# Designing an antibody Fv against a YcfA-like protein

The target is the YcfA-like protein from Marine Group I: MKIKDYPELSWKQIQQVLENKGYVEIQMNEKCYIHLQKDKKNVRIIKVEKVPRLFLQHIINETRIPIEAFVNAK

The starting Fv, numbered sequentially along each chain, is: VH: EVQLQQSGAELVRPGALVKLSCKASGFTVSDYNMHWVKQRPEQGLELIGWILPRFDLIIYDPKFQDKASITADTSSNTAYLQLSSLTSEDTAVYYCARMDFFYLRYWGQGTTLTVSS VL: DIKMTQSPSSMSASLGESVTITCKASRDIYSVLSWYQQKPWKSPKTLIYYTDKLADGVPSRFSGSGSGQDYSLTISSLESDDTATYYCLQTFSDLPTFGSGTKLELK

Computed backbone of the complex, before any changes:
């Protein structure tokens, strides 16, 4: 999978995909990141409108959610 | 191979200003939270703050907000820590570190700053 | 800010023994805690991240545990090379905070 195959999504689009897969937001009111958790896995998303593809790649690697879920969220 | 190369030791007078550097290789500094950590002689580790250069996001520990300025230069792939109005309390080793997977995975070798009259 | 209370501040132990160092957070940090080893005049070295995951090249005699506010590092089968200062770090919040450190000396 090459970096160009990853979509550019907003942090809210990424959050929605994670929530659809059972992740739950941890309320922290932090400036820079939003945190979500499922079971014992934590994921954080930088709060920006265009999340870099590299950051999304990291999230996919951590969660093992298929890239198609994120492509379809666009 | 990821490496963080910090600038050499500094001996400076009180009241001066110093700019310490942390040159990254093996990755693009803009894409990572680059941290600065202070350690006074015989003391513990203190976080000064961090920068995520792509978004110009900067977080300081309040203790350092009026002492430290964290910047980065994408063209040289280098993070910087500037310390102003130096006093003996600023004598310390300063480390830069890159955050990975919720931890500080890569550390520079440290820069010793000595503030002496 | 999240305060990390690390204990003990120092300890002595014999070769082959097992020791446990603790960190208590002022709030739940959801297991986002790492442990570092630092020898004199050296950069810190990552031992454990995400509470219980070993960093590359770290021997399995180092282990981490905990949840919520309470975390520990256990070093079993102590070796002379384990003489060092150990720090916990929470990176759950935007402002990470270190514990005060634990100096470990071998008798």
């Amino acid at each position: 999978m090459k970096i160009k195959d990853y979509p550019e999504l907003s942090w809210k689009q990424i959050q929605q995909v994670l929530e659809n897969k059972g992740y739950v937001e941890i309320q922290m009111n932090e400036k820079c990141y939003i945190h979500l958790q499922k079971d014992k896995k934590n994921v954080r998303i930088i709060k920006v409108e265009k999340v870099p593809r590299l950051f999304l790649q990291h999230i996919i690697n951590e969660t093992r959610i298929p890239i198609e879920a994120f492509v379809n969220a666009k | 191979e990821v490496q963080l190369q910090q600038s050499g030791a500094e001996l400076v007078r009180p009241g001066a200003l110093v700019k310490l550097s942390c040159k990254a290789s093996g990755f693009t500094v803009s894409d990572y939270n680059m941290h600065w950590v202070k350690q006074r002689p015989e003391q513990g580790l203190e976080l000064i703050g961090w920068i995520l250069p792509r978004f110009d996001l900067i977080i300081y520990d309040p203790k350092f907000q009026d002492k430290a300025s964290i910047t980065a230069d994408t063209s040289s792939n280098t993070a910087y820590l500037q310390l102003s109005s130096l006093t003996s309390e600023d004598t310390a080793v300063y480390y830069c570190a890159r955050m990975d997977f919720f931890y500080l995975r890569y550390w520079g070798q440290g820069t010793t700053l000595t503030v002496s009259s | 800010d999240i305060k990390m209370t690390q204990s003990p501040s120092s300890m002595s132990a014999s070769l082959g023994e097992s020791v446990t160092i603790t960190c208590k957070a002022s709030r739940d940090i959801y297991s986002v805690l790492s442990w570092y080893q630092q020898k004199p005049w050296k950069s810190p070295k990552t031992l454990i991240y995400y509470t219980d995951k070993l960093a590359d090249g770290v021997p399995s005699r180092f282990s981490g545990s905990g949840s919520g506010q309470d975390y520990s590092l256990t070093i079993s089968s102590l070796e002379s090379d384990d003489t060092a200062t150990y720090y916990c770090l929470q990176t759950f919040s935007d402002l990470p905070t270190f514990g005060s450190g634990t100096k470990l000396e071998l008798k």

All structures and binding effects here are computed predictions, not measurements.

## CDR-H1, CDR-H2 and CDR-L1

Heavy-chain Asn33 hydrogen-bonds to target Tyr33. How does changing Asn33 to Tyr affect binding?

Result: It erodes predicted binding. The new ring only grazes target Arg44 and Ile46, and the lost hydrogen bond probably outweighs new light-chain contacts with target Tyr33. The starting design remains the parent sequence, which is replaced only when a candidate beats it.

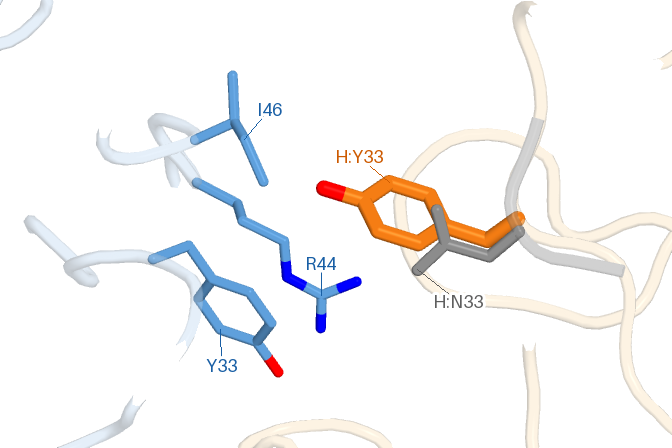
Heavy-chain Asn33 (gray) to Tyr (orange), with target Tyr33, Arg44 and Ile46 (blue). Throughout, dashed lines are the polar contacts of just the one model drawn; the text goes by what most predictions agree on, which may be fewer bonds.

Heavy-chain Leu57 rests against target Cys32 and Ile46. Does Leu57 to Lys leave binding better or worse?

Result: Far worse, by prediction, with no reliable binding pose. A charged side chain likely suits this nonpolar patch poorly.

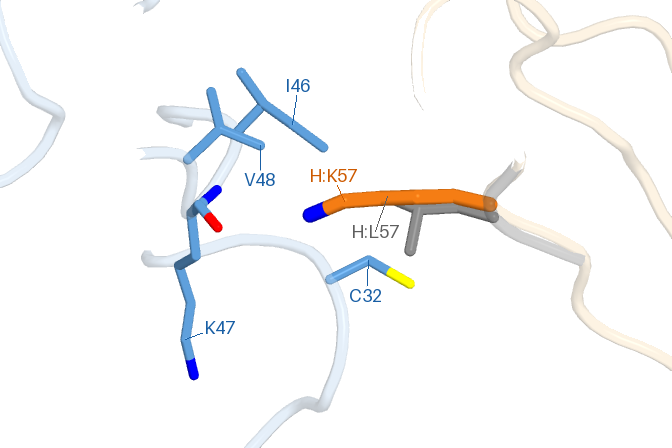
Heavy-chain Leu57 to Lys, overlaid on the parent pose near target Cys32 and Ile46.

Light-chain Arg27 grazes target Met28. Is the Arg27 to Tyr candidate a weaker or stronger partner?

Result: Weaker, the model suggests. Tyrosine packs against Met28, but the pose shifts, and lost packing on target Arg44 and Ile26 may explain the cost.

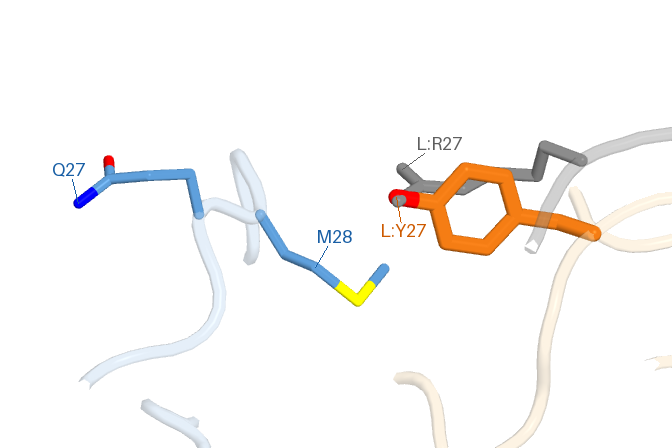
Light-chain Arg27 to Tyr, beside target Gln27 and Met28.

## The target's strands and neighboring helix

Heavy-chain Ile59 touches target Cys32, heavy-chain Phe102 covers target Asn42, Val43 and Arg44, and light-chain Thr91 skims that arginine. Does binding rise after Ile59 to Val, Phe102 to Arg and Thr91 to Ala?

Result: No, predicted binding falls sharply, and no dependable pose emerges. Placing arginine near target Arg44 could cause repulsion, but no single change is isolated.

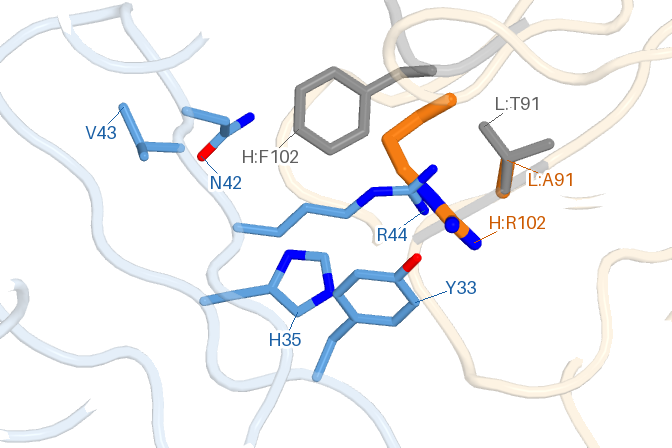
Heavy-chain Phe102 to Arg and light-chain Thr91 to Ala, overlaid on the parent pose near target Asn42, Val43 and Arg44.

Heavy-chain Leu52 leans on target Ile46. Does Leu52 to Asn improve the fit?

Result: No, modelled binding worsens greatly and the pose becomes uncertain. Polar asparagine is probably a poor partner for isoleucine's hydrocarbon side chain.

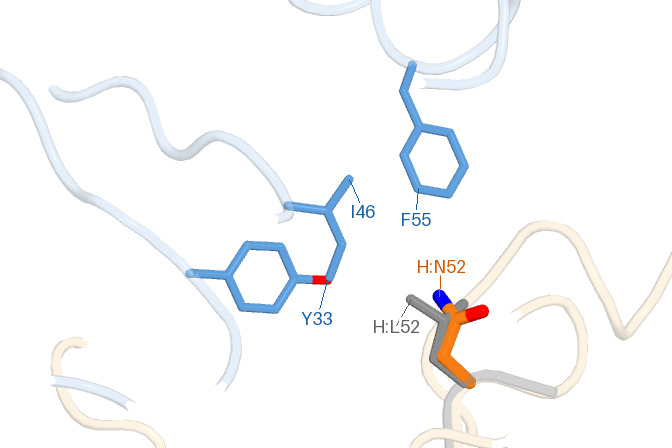
Heavy-chain Leu52 to Asn, overlaid on the parent pose near target Tyr33, Ile46 and Phe55.

Heavy-chain Leu57 contacts target Cys32 and Ile46, heavy-chain Met99 brushes target Arg44, and heavy-chain Phe101 meets target His58 and Glu62. What do Leu57 to Ile, Met99 to Tyr and Phe101 to Gly do together?

Result: They severely erode predicted binding, leaving no trustworthy pose. Removing the ring from the target helix is one possible cause, though any of the changes could contribute.

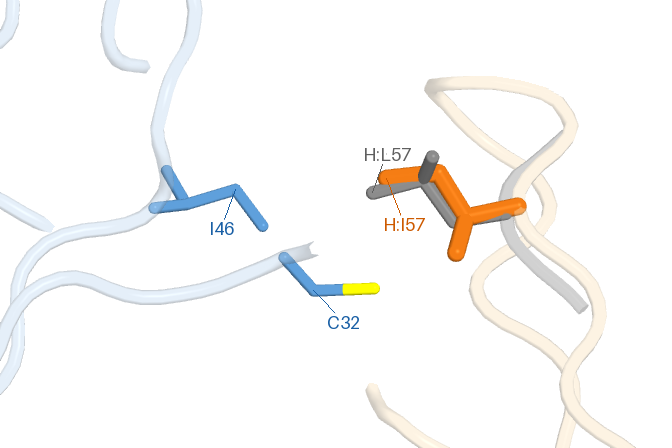
Heavy-chain Leu57 to Ile, overlaid on the parent pose near target Cys32 and Ile46.

Heavy-chain Phe102 lies across target Asn42, Val43 and Arg44. Is Phe102 to Leu better or worse than the parent sequence?

Result: Neither; computed binding looks about equal, and phenylalanine stays. Leucine packs against target His58 instead, perhaps trading one useful contact for another.

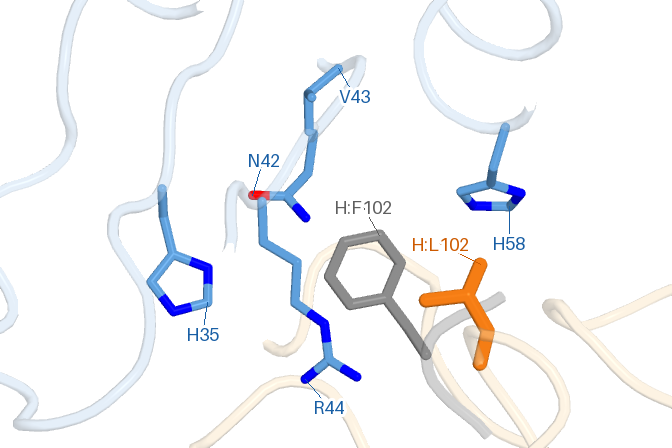
Heavy-chain Phe102 to Leu, with target Asn42, Val43, Arg44 and His58.

In the heavy chain, Ser30 has no steady target contact, Leu52 touches target Ile46, and Phe101 touches target His58 and Glu62. Do Ser30 to Thr, Leu52 to Asn and Phe101 to Gln make a weaker or stronger partner?

Result: Much weaker, by prediction, with no settled pose. Leu52 to Asn does similar damage alone, so it may be explanation enough.

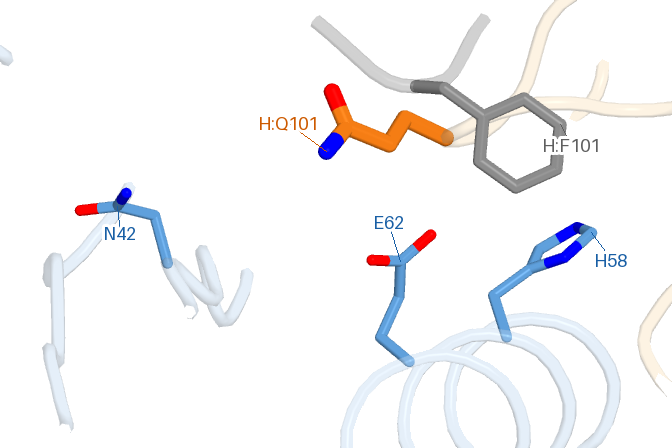
Heavy-chain Phe101 to Gln, with target Asn42, His58 and Glu62.

Heavy-chain Leu52 and Leu57 together cover target Ile46 and Cys32, while heavy-chain Ile58 makes no lasting contact. Does binding rise after Leu52 to Ser, Leu57 to Val and Ile58 to Leu?

Result: No, it is predicted to fall. The Fv docks differently, with Ser52 hydrogen-bonding to target Gln57 and Val57 touching target Ile3. The smaller side chains may no longer hold the original patch.

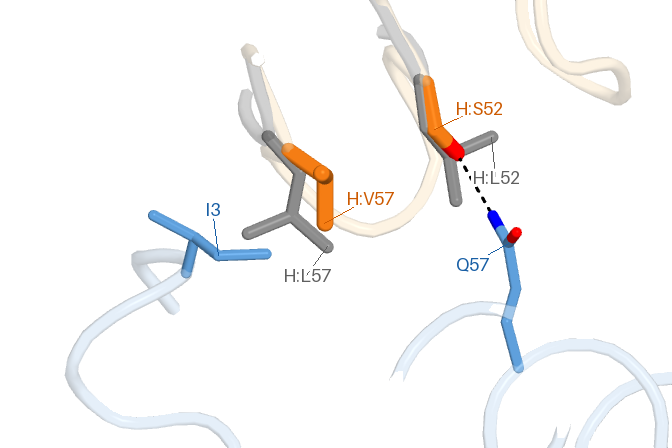
Heavy-chain Leu57 to Val and Leu52 to Ser near target Ile3 and Gln57, with the parent overlaid on the new pose.

Heavy-chain Phe55 nestles against target Ile46, Val48 and Pro52. Does Phe55 to Glu improve complementarity?

Result: No, expected binding worsens greatly, and no pose is convincing. These nonpolar residues likely offer a carboxylate nothing in return for the water it sheds.

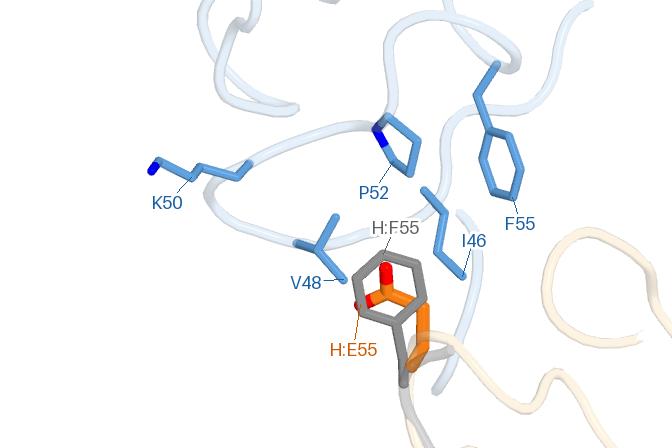
Heavy-chain Phe55 to Glu, overlaid on the parent pose near target Ile46, Val48 and Pro52.

## Around target Tyr33 and Arg44

Heavy-chain Asp31 touches target Leu54, and heavy-chain Asn33 hydrogen-bonds to target Tyr33. Light-chain Phe92 covers target Ile26, Met28 and His35. How do Asp31 to Glu, Asn33 to Gln and Phe92 to Leu affect binding?

Result: They boost predicted binding, and all three enter the parent sequence. Glu31 still touches Leu54, while Leu92 keeps the Met28 contact and a backbone hydrogen bond to His35. Gln33 packs against Tyr33 and hydrogen-bonds to both it and target Arg44. Its longer reach may help, though this candidate cannot separate the changes.

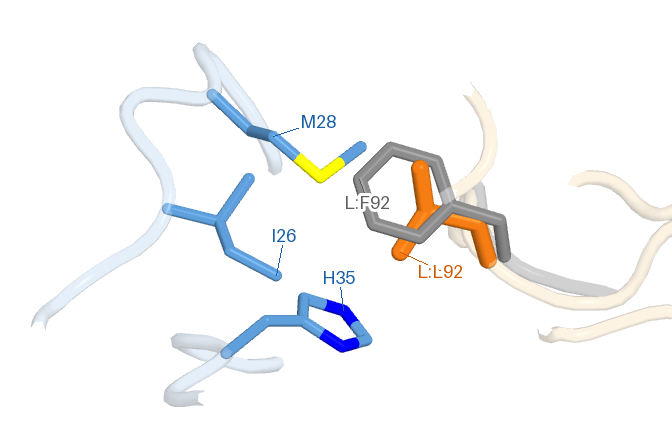
Light-chain Phe92 to Leu, with target Ile26, Met28 and His35.

Heavy-chain Met99 only brushes target Arg44. Does Met99 to Phe leave binding better or worse?

Result: Better, by prediction, so it is carried forward. The ring packs against Arg44, which loses its bond to heavy-chain Gln33. Heavy-chain Tyr32 and Phe101 gain contacts with target Leu54 and Phe55, respectively, so the benefit may be indirect.

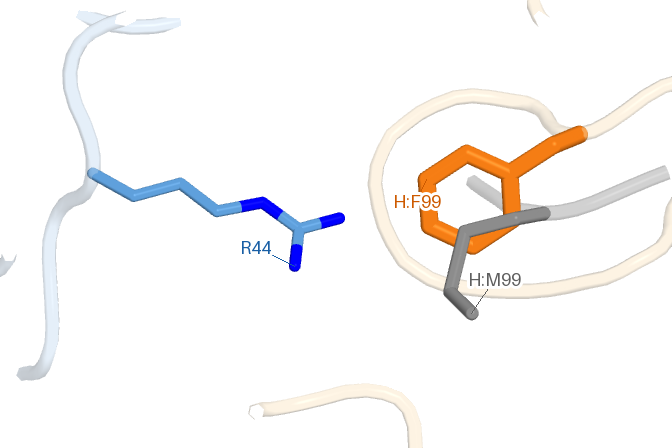
Heavy-chain Met99 to Phe, beside target Arg44.

Heavy-chain Gln33 still hydrogen-bonds to target Tyr33. Does reverting Gln33 to Asn give a weaker or stronger partner?

Result: Weaker in the model, so glutamine stays. Asparagine makes the same bond, while nearby packing rearranges. Glutamine may supply that bond at a better spacing, whereas the bulkier tyrosine tried earlier loses it.

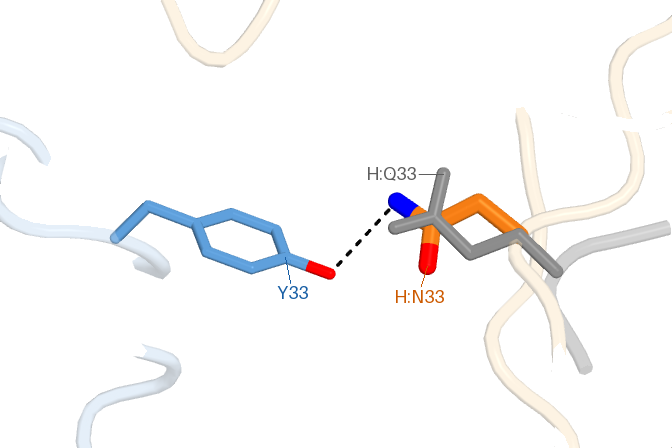
Heavy-chain Gln33 to Asn, beside target Tyr33.

## The light-chain loops and CDR-H3

Heavy-chain Phe102 now grazes target His58, and light-chain Tyr50 hydrogen-bonds to the backbone of target Asn42. Light-chain Asp94 bonds to the backbone of target Lys31 and Cys32, close to the like-charged target Glu30. Does binding rise after Phe102 to Leu, Tyr50 to Phe and Asp94 to Asn?

Result: No, predicted binding falls steeply. Leu102 and Phe50 merely skim target Glu62 and Lys40, respectively, and Asn94 holds only Glu30. Losing hydrogen bonds to the target backbone probably outweighs any relief of repulsion, though the changes are not tested separately here.

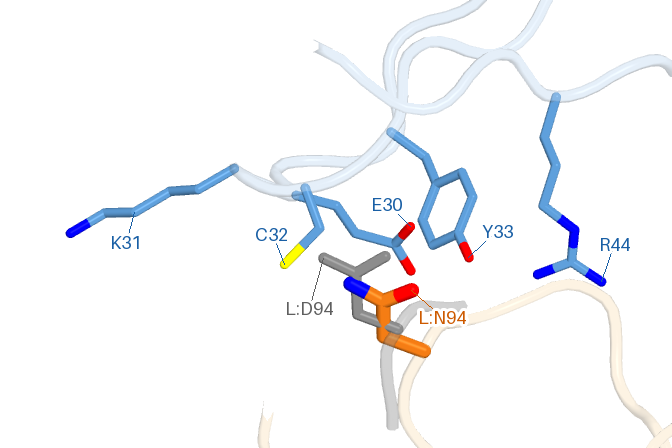
Light-chain Asp94 to Asn, with target Glu30, Lys31 and Cys32.

Light-chain Val32 sits against target Asn42. Does Val32 to Tyr improve complementarity?

Result: Yes, computed binding improves, and tyrosine joins the parent sequence. It hydrogen-bonds to the side chain and backbone of Asn42 and packs against both that residue and target Arg44. A ring tipped with a hydroxyl seems well suited to this polar strand. Heavy-chain Arg54 also gains a salt bridge to target Glu8.

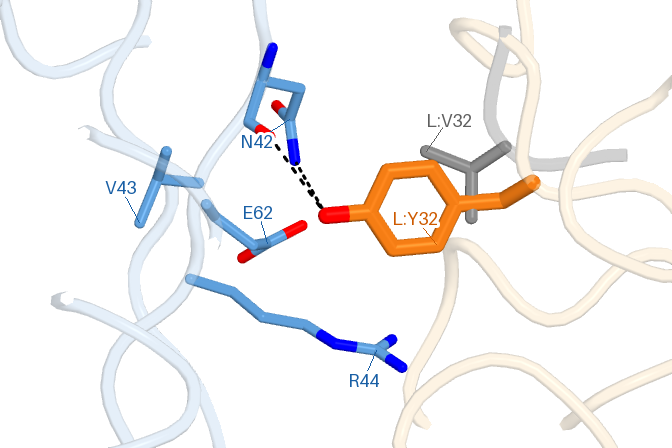
Light-chain Val32 to Tyr, with target Asn42, Val43 and Arg44.

Light-chain Leu92 touches target Met28 and His35, and its backbone bonds to target Arg44. What does Leu92 to Met do to binding?

Result: It leaves predicted binding about as is, so leucine remains. Methionine keeps those contacts and adds a backbone bond to His35, suggesting that either medium-sized nonpolar side chain fits.

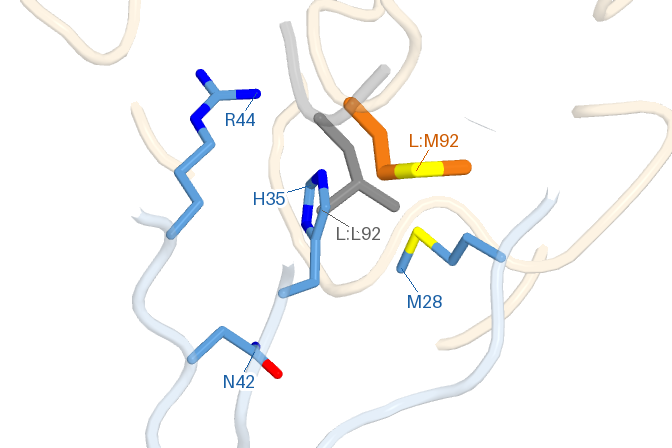
Light-chain Leu92 to Met, with target Met28, His35 and Arg44.

Heavy-chain Phe99 now has only slight contact with target Arg44. Is Phe99 to Gly better or worse?

Result: Neither; modelled binding is about equal, and phenylalanine is kept. Glycine makes no steady contact, while heavy-chain Trp50 gains one with target Tyr33. The ring seems dispensable here, so its packing does not readily explain the earlier gain over methionine.

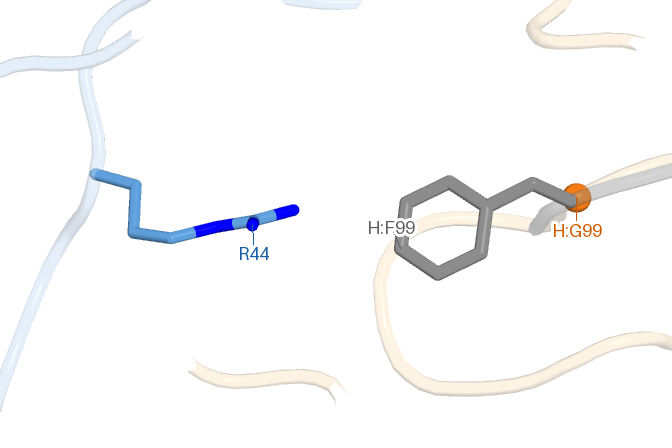
Heavy-chain Phe99 to Gly, beside target Arg44.

## The whole interface

The best design combines heavy-chain Asp31 to Glu, Asn33 to Gln and Met99 to Phe with light-chain Val32 to Tyr and Phe92 to Leu. It is predicted to bind far better than the start, through a confidently modelled interface.

Its sequence is: VH: EVQLQQSGAELVRPGALVKLSCKASGFTVSEYQMHWVKQRPEQGLELIGWILPRFDLIIYDPKFQDKASITADTSSNTAYLQLSSLTSEDTAVYYCARFDFFYLRYWGQGTTLTVSS VL: DIKMTQSPSSMSASLGESVTITCKASRDIYSYLSWYQQKPWKSPKTLIYYTDKLADGVPSRFSGSGSGQDYSLTISSLESDDTATYYCLQTLSDLPTFGSGTKLELK

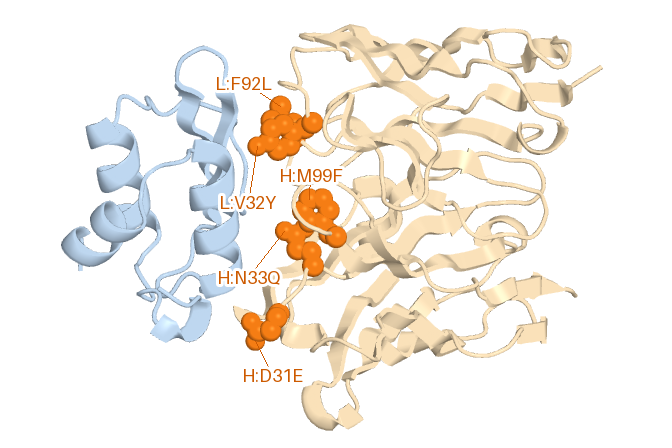
The whole complex, with the target pale blue, the Fv pale orange and the changed side chains as orange spheres.

The predictions favor a nonpolar core, with heavy-chain Leu52, Phe55 and Leu57 over target Cys32, Ile46, Val48 and Pro52, and heavy-chain Phe101 against the helix. Around it, they favor side chains with the reach to hydrogen-bond well: heavy-chain Gln33 to target Tyr33, and light-chain Tyr32 to target Asn42. Light-chain Tyr50 and Asp94 also look worth keeping, although their evidence, like that for Phe101, comes only from combined changes.

There is room for leucine at heavy-chain 102, glycine at heavy-chain 99 and methionine at light-chain 92, each in the background tested. The predictions argue against tyrosine at heavy-chain 33 or light-chain 27 and, most strongly, against polar or charged side chains in the nonpolar CDR-H2 cluster.